# Antibody edits against a DUF1330 protein

The target is a DUF1330 domain-containing protein from Alphaproteobacteria.

Target sequence: MAAYVIIMREESIQDQEALAEYMRRAMESPFNPKMKILAFYGASETTEGKAPDGVVIMEFPTMEDAKEWYDSPHYREARKFRHKAAPNRDIFVEGFVMPTA

Starting Fv, numbered sequentially along each chain (H: heavy, L: light; target residues have no prefix): VH: EVQLVESGGGLVKPGGSLRLSCAASGFTKDNLGMHWVRQAPGKGLEWVSSILLSVGNTYYADSVKGRFTISRDNSGNSLFLQMNSLRVEDTAVYYCARTGFLKIGKKPYILFDNWGQGTLVTVSS VL: QSVLTQTPSASGTPGQRVTISCSGSRSNIGKNSVYWFQQFPGAAPQLLIYRNNKRPSGVPARFSGSKSDTSASLAISGLRSEDEAHYYCAADKNVFLHYVFGGGTKVTVL

A model of the two together, with the target as the first chain:
Amino acid sequence: MAAYVIIMREESIQDQEALAEYMRRAMESPFNPKMKILAFYGASETTEGKAPDGVVIMEFPTMEDAKEWYDSPHYREARKFRHKAAPNRDIFVEGFVMPTA
Amino acid sequence: EVQLVESGGGLVKPGGSLRLSCAASGFTKDNLGMHWVRQAPGKGLEWVSSILLSVGNTYYADSVKGRFTISRDNSGNSLFLQMNSLRVEDTAVYYCARTGFLKIGKKPYILFDNWGQGTLVTVSS
Amino acid sequence: QSVLTQTPSASGTPGQRVTISCSGSRSNIGKNSVYWFQQFPGAAPQLLIYRNNKRPSGVPARFSGSKSDTSASLAISGLRSEDEAHYYCAADKNVFLHYVFGGGTKVTVL
Repeated sequence: MAAYVIIMREESIQDQEALAEYMRRAMESPFNPKMKILAFYGASETTEGKAPDGVVIMEFPTMEDAKEWYDSPHYREARKFRHKAAPNRDIFVEGFVMPTA
Repeated sequence: EVQLVESGGGLVKPGGSLRLSCAASGFTKDNLGMHWVRQAPGKGLEWVSSILLSVGNTYYADSVKGRFTISRDNSGNSLFLQMNSLRVEDTAVYYCARTGFLKIGKKPYILFDNWGQGTLVTVSS
Repeated sequence: QSVLTQTPSASGTPGQRVTISCSGSRSNIGKNSVYWFQQFPGAAPQLLIYRNNKRPSGVPARFSGSKSDTSASLAISGLRSEDEAHYYCAADKNVFLHYVFGGGTKVTVL
């Protein structure tokens, strides 16, 4: 069952130094063949509720794979800077396969 | 240290196409993104398109969306801009530019600091 | 038409202080870093200021940037004849990938 990781930046960047460090560490990330990036701070429109400042959506083969990446030594250190840079909401969502004929 | 050299500009009729190239040389491992910025004769700078090098995500100004495509060569240090359905208002010098990282002590900064010399695109009947 | 609004021209005599303004909105200058570029006739732009008020190596201390709310300023103290150029502000809008520029200010040294 696929798993989705949704990262919502709730407000604008408050610490540009922290953001720069996160981006630098993200560019140095070990390749993860299980991660599929579906959206990366693309243009968005909020039709209801408070608009997030930006959204990332990732897909993994399983929830365990998603959590293993999220808590990996490299990303565990990197995400500290992402959270220091701005308020973020990190959400794990279990996938769903629509039944077909 | 990083050098950017644009090429592929020229004269083209409205509705035509051109492909711009930007060759990067020097030490480029700290590049964050690459950009196209244009300047119409006697006018100011206008951002056209960007690509994030680590993820490959692309972004476009509304004025070129659907007509222009930014890309790069995965095996080399080349950036491209495919320009289709060209209009007279696309006439400009097109600059290739980069954003990269600079560390001062332990603190990283993001700079929009390297520009090529530009290549002229003229769209005229 | 530029997204950021700059005064079109400014002038001064050698030794004077000249200030260039750049107006934007909450979605650009208000939230994000401001850059300034200097452009001489026939040349590519050169970075003058990054992250609102920082100078890259080689840029003289007489250039200073500031930002307040949705506006930014570039000041040139001790104006020199070699400062005669066009000056552009720019702002990051989205994760260092979406930039907006001002229309430019021509600085003339009298």

All structures and binding effects here are computed, and none has been tested experimentally.

## 1. H:I110Y

H:Ile110 in CDR-H3 rests against Ala20 on a target helix. What does H:I110Y do?

Computed binding goes down, and the complex cannot be modeled reliably. An aromatic ring probably needs more room than this spot offers. The starting Fv remains the working design.

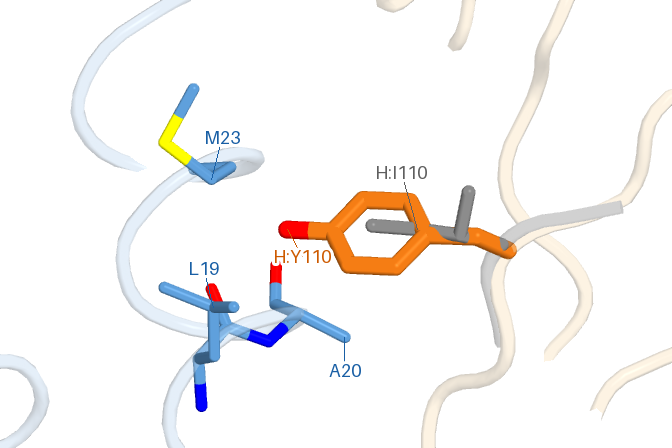
H:I110Y near Leu19, Ala20 and Met23, with the old side chain gray, the new one orange and target residues blue. Throughout, dashed lines are the polar contacts of just the one model drawn; a bond that most other predictions lack is treated as absent in the text.

## 2. L:S33E

L:Ser33 in CDR-L1 hydrogen-bonds to Gln16. How does L:S33E compare?

Computed binding holds steady, and serine stays. The glutamate lies against Gln16 without the hydrogen bond, while L:Arg51 gains a salt bridge to Glu17. These changes may offset each other.

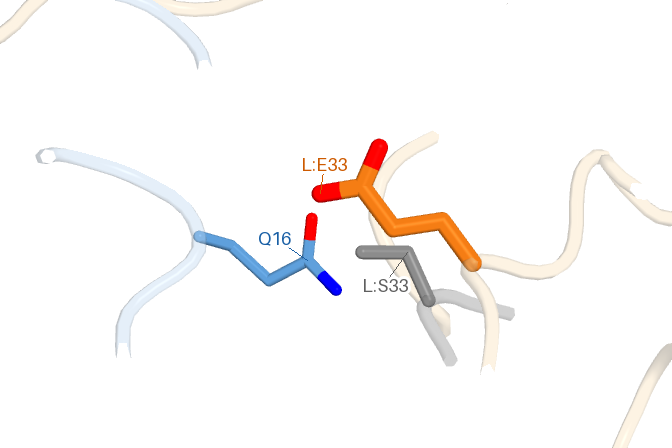
L:S33E beside Gln16.

## 3. H:Y59F and L:S33T

H:Tyr59 in CDR-H2 hydrogen-bonds to the Phe40 backbone, and L:Ser33 to Gln16. What follows from combining H:Y59F with L:S33T?

Predicted affinity is about the same, and neither edit is kept. Lacking a hydroxyl, phenylalanine only grazes Phe40, while threonine simply leans on Gln16. Both hydrogen bonds appear dispensable.

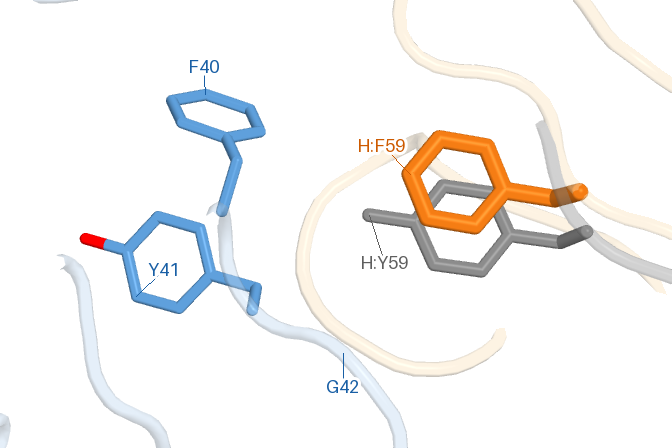
H:Y59F with Phe40, Tyr41 and Gly42.

## 4. H:L32N

H:Leu32 in CDR-H1 makes nonpolar contact with Met27. How does the polar edit H:L32N fare?

Computed binding hardly moves, so leucine stays. Asparagine only brushes Met23, but new contacts may compensate: H:Leu53 with Met27, H:Asn57 with Phe40, and H:Ile110 with Met23.

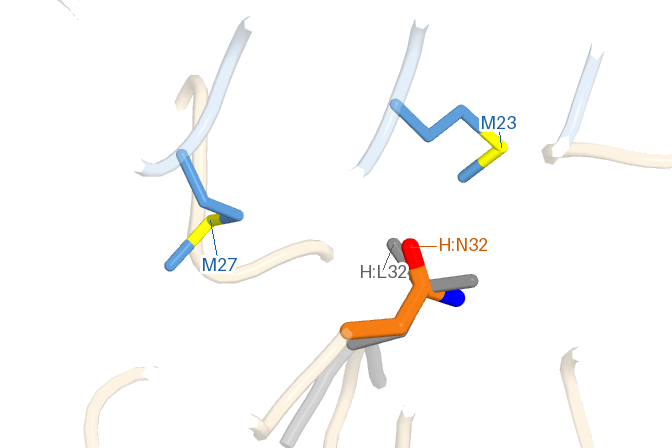
H:L32N near Met23 and Met27.

## 5. H:L52Q

H:Leu52 in CDR-H2 sits against Phe40 on a target strand. What is the effect of H:L52Q?

The edit is expected to reduce affinity and is dropped. No dependable binding position emerges. A polar amide is probably a poor substitute for leucine against the aromatic ring.

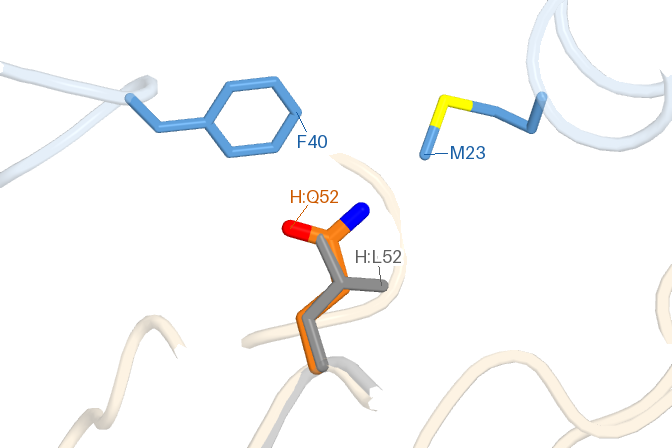
H:L52Q laid onto the working design's pose, with Met23 and Phe40.

## 6. H:L32Q

Back at H:Leu32, which touches Met27, what does H:L32Q do?

Computed binding goes down, with the complex left uncertain, and leucine is retained. Since asparagine is tolerated, polarity alone cannot explain this. Glutamine's extra length may be the difficulty.

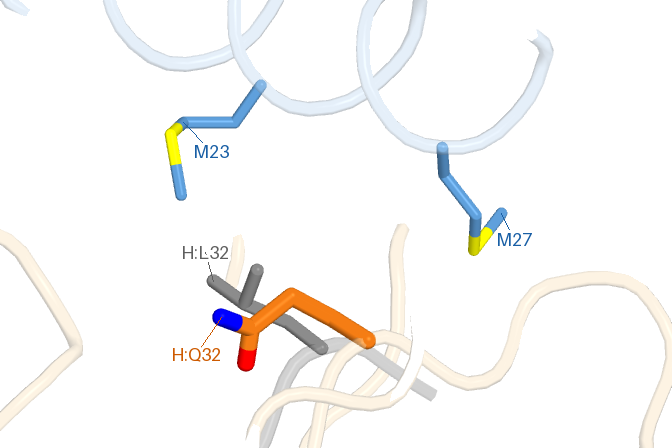
H:L32Q near Met23 and Met27.

## 7. H:I110V

H:I110V trims one carbon from the isoleucine touching Ala20. What happens?

Computed binding goes up, and this variant becomes the working design. Valine scarcely reaches Ala20, but H:Tyr109 now meets Glu17, L:Asn32 hydrogen-bonds to Gln16, and L:Arg51 forms a salt bridge with Glu17. Together with the tyrosine result, this suggests that less bulk lets the surrounding loops settle onto the helix.

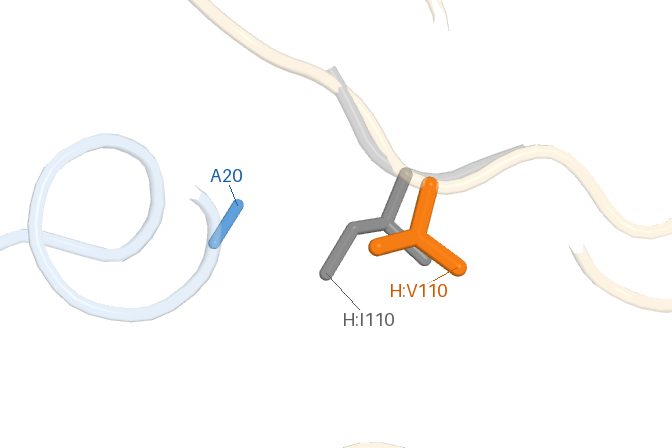
H:I110V beside Ala20.

## 8. L:N94Q

L:Asn94 in CDR-L3 hydrogen-bonds to the Tyr41 backbone. What comes of lengthening it with L:N94Q?

No real change in affinity is expected, and asparagine stays. Glutamine rests on Tyr41 and hydrogen-bonds instead to Arg9 and the Asp53 backbone, apparently an even trade.

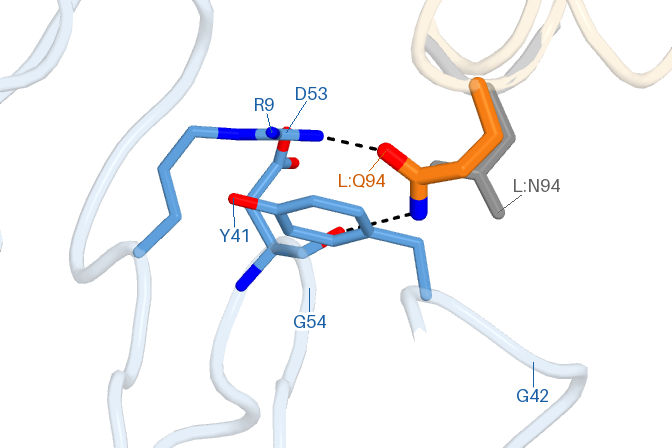
L:N94Q among Arg9, Tyr41 and Asp53.

## 9. L:R51I

L:Arg51 in CDR-L2 lies against Glu17 and forms a salt bridge with it. How does L:R51I fare?

It is expected to reduce affinity, so arginine is kept. Isoleucine makes no lasting target contact, and the bond from L:Asn32 to Gln16 disappears. Although H:Lys107 and H:Tyr109 gain polar interactions with Glu17, they seem unable to replace arginine's reach and charge.

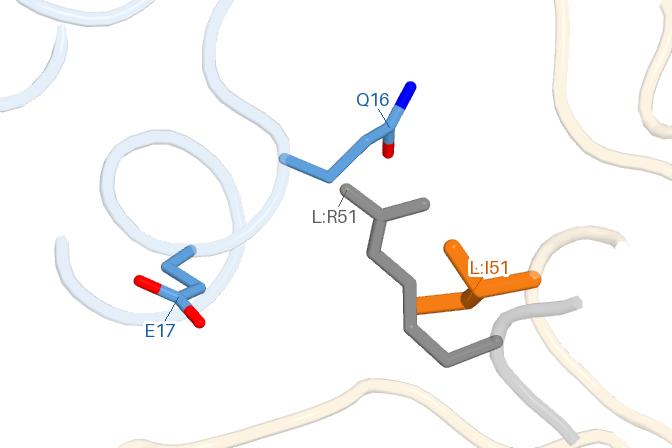
L:R51I near Gln16 and Glu17.

## 10. L:K31Q

L:Lys31 in CDR-L1 touches Ser12 and hydrogen-bonds to Gln16 through backbone atoms. What does removing its charge with L:K31Q do?

Computed binding stays level, and the edit is set aside. Glutamine still touches Ser12, though the Gln16 bonds from this residue and L:Asn32 are lost. The charge seems to matter little.

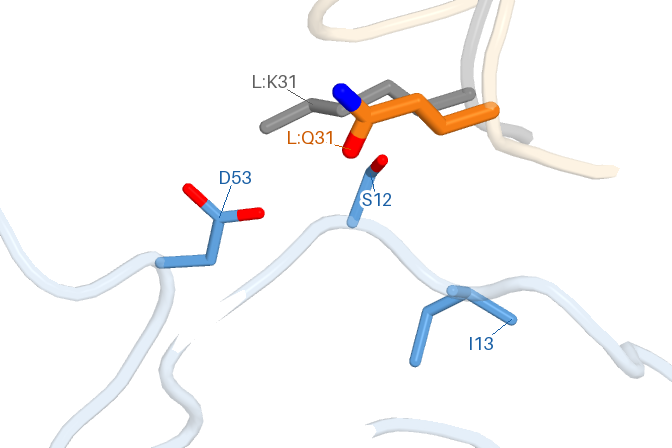
L:K31Q with Ser12, Ile13 and Asp53.

## 11. H:V55S and H:K103Y

H:Val55 in CDR-H2 contacts Ile37, and H:Lys103 in CDR-H3 lies against the similarly charged Arg24. What do H:V55S and H:K103Y do together?

Computed binding goes down sharply, no trustworthy complex emerges, and both edits are discarded. Serine may give up useful nonpolar contact, or tyrosine may crowd the helix despite removing the charge repulsion. The pair cannot distinguish these possibilities.

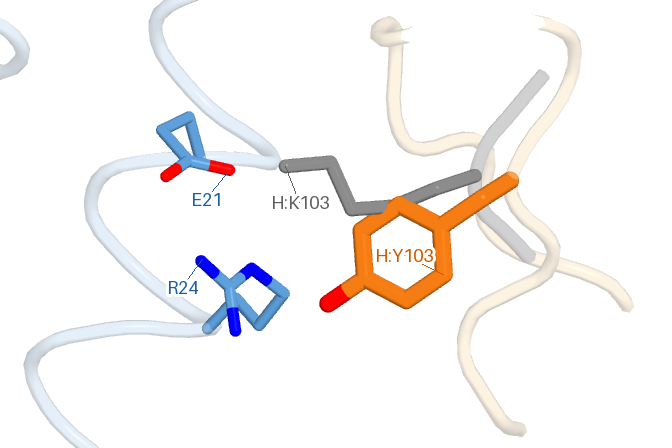
H:K103Y laid onto the working design's pose, with Glu21 and Arg24.

## 12. H:P108T

H:Pro108 in CDR-H3 rests on Ala20 and Glu21. What is the result of H:P108T?

The edit is expected to enhance affinity greatly, and it joins H:I110V in the working design. Threonine keeps both contacts and adds a hydrogen bond to Glu21. L:Phe96 also reaches Met23 and L:Leu97 reaches Tyr41, though L:Asn32 loses its Gln16 bond. The likely advantage is that threonine, unlike proline, can donate a hydrogen bond to the acidic residue. A freer backbone may also help.

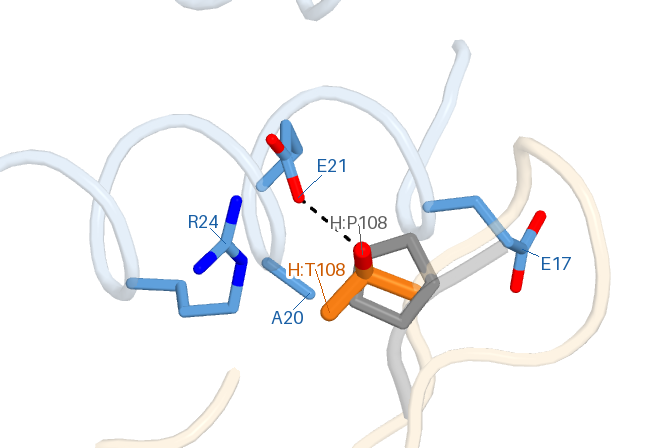
H:P108T with Glu17, Ala20, Glu21 and Arg24.

## 13. H:Y109S

Next along the loop, H:Tyr109 lies against Glu17. How does H:Y109S compare?

Computed binding goes down steeply, so tyrosine stays. Serine merely skims Ala20. H:Val55 loses Phe40, H:Phe101 loses Ala20, and H:Leu32 shifts from Met23 to Met27. Such scattered changes suggest that the ring helps seat the whole antibody.

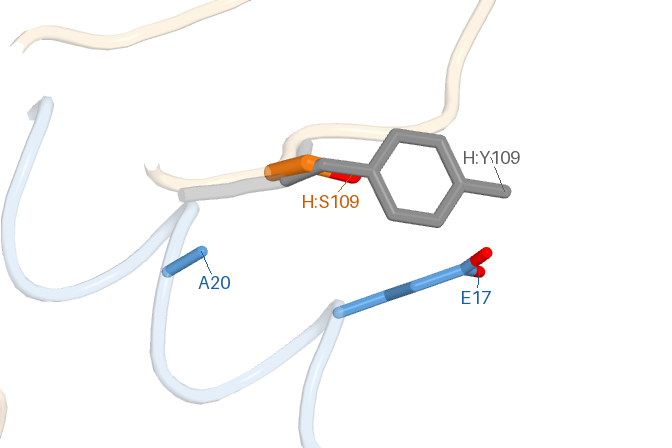
H:Y109S near Glu17 and Ala20.

## 14. L:V95P

L:Val95 in CDR-L3 touches Ile13, Gln16 and Leu19. What does L:V95P change?

Predicted affinity is essentially unchanged, and the working design keeps valine. Proline preserves the Ile13 and Leu19 contacts while L:Phe96 takes over Gln16. Either compact, nonpolar residue seems to suit this patch.

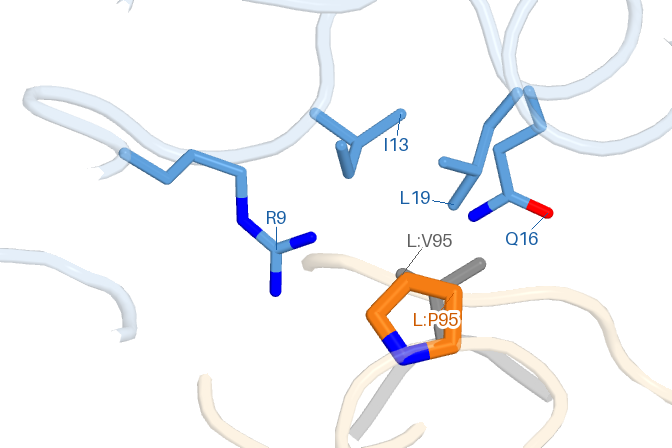
L:V95P with Arg9, Ile13, Gln16 and Leu19.

## 15. H:N31F and H:F101N

H:Asn31 in CDR-H1 grazes Met27, while H:Phe101 in CDR-H3 covers Ala20, Met23 and Arg24. What happens with H:N31F plus H:F101N?

The pair is expected to reduce affinity and is not adopted. H:Phe31 still only grazes Met27, and H:Asn101 retains just Arg24. Lost aromatic coverage of the helix is a plausible cause, though neither edit is tested alone.

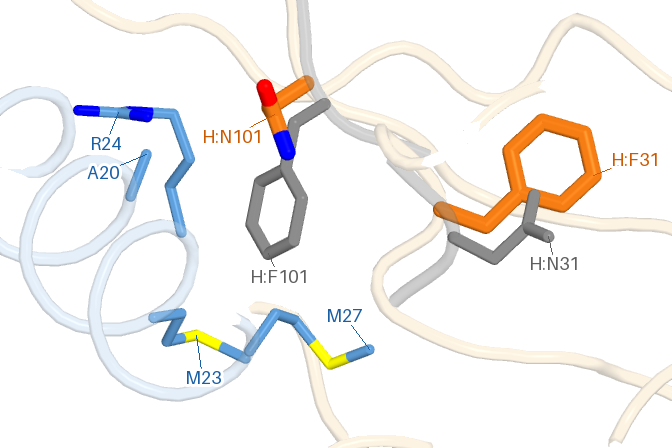
H:F101N and H:N31F with Ala20, Met23, Arg24 and Met27.

## 16. H:S54T

H:Ser54 in CDR-H2 touches Met27. What does the added methyl group of H:S54T do?

Computed binding shows little difference, and serine remains. Threonine makes the same contact, so the methyl apparently neither helps nor obstructs.

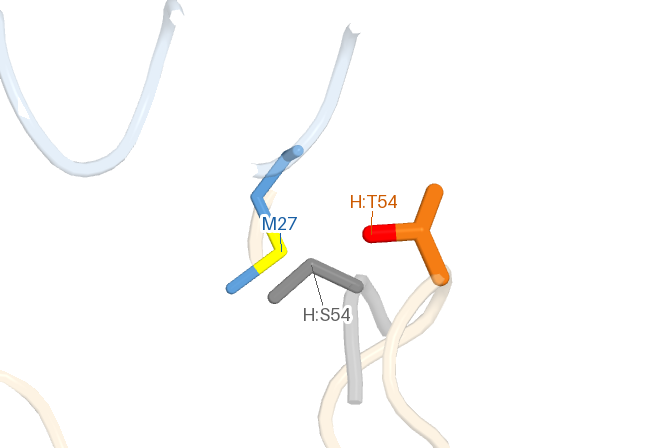
H:S54T beside Met27.

## 17. H:N57A and L:V95P

H:Asn57 in CDR-H2 rests against Phe40, and L:Val95 touches Ile13, Gln16 and Leu19. How does H:N57A fare alongside L:V95P?

Computed binding goes up, and both edits enter the working design. Alanine keeps the Phe40 contact, and proline keeps Ile13 and Leu19. H:Thr108 gains Arg24 and L:Asn94 hydrogen-bonds to Arg9, while H:Phe101 loses Ala20. Because L:V95P alone is neutral, the gain probably depends on H:N57A, by itself or with the proline. A methyl group may suit Phe40 better than an amide does.

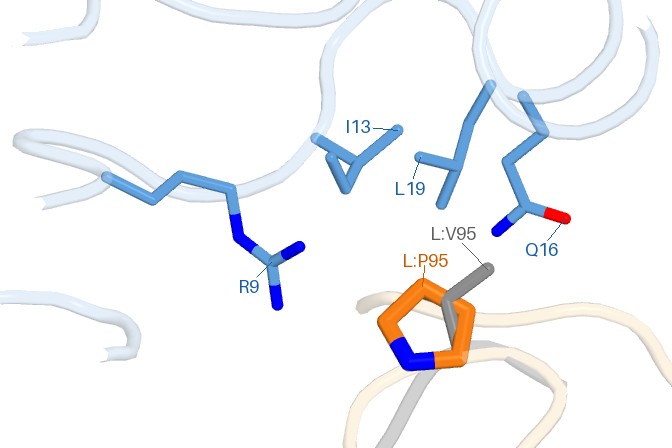
L:V95P with Arg9, Ile13, Gln16 and Leu19.

## What the target wants

The best design carries H:N57A, H:P108T, H:I110V and L:V95P. Its interface is modeled with confidence, and its predicted affinity is far above that of the starting Fv.

Final sequence: VH: EVQLVESGGGLVKPGGSLRLSCAASGFTKDNLGMHWVRQAPGKGLEWVSSILLSVGATYYADSVKGRFTISRDNSGNSLFLQMNSLRVEDTAVYYCARTGFLKIGKKTYVLFDNWGQGTLVTVSS VL: QSVLTQTPSASGTPGQRVTISCSGSRSNIGKNSVYWFQQFPGAAPQLLIYRNNKRPSGVPARFSGSKSDTSASLAISGLRSEDEAHYYCAADKNPFLHYVFGGGTKVTVL

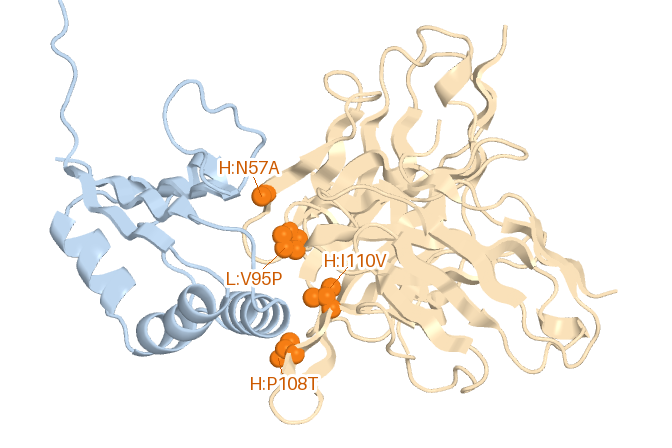
The final complex, with the target pale blue, the binder pale orange and the side chains that differ from the start as orange spheres.

Along the helix from Gln16 to Met27, the predictions favor polar partners for the acidic residues: arginine at L:51 for Glu17 and threonine at H:108 for Glu21. They also favor tyrosine at H:109 against Glu17, a small valine at H:110 and, less certainly, phenylalanine at H:101 over Met23 and Arg24.

Around Phe40, they favor nonpolar side chains: leucine at H:52, probably alanine at H:57, and possibly valine at H:55. Valine or proline at L:95 suits Ile13 and Leu19. Positions H:54, H:59, L:31, L:33 and L:94 tolerate the edits tried, even where hydrogen bonds are lost.

The predictions argue against bulk at H:110, serine at H:109, glutamine at H:32 or H:52, and isoleucine at L:51, as well as the pairings of H:V55S with H:K103Y and H:N31F with H:F101N.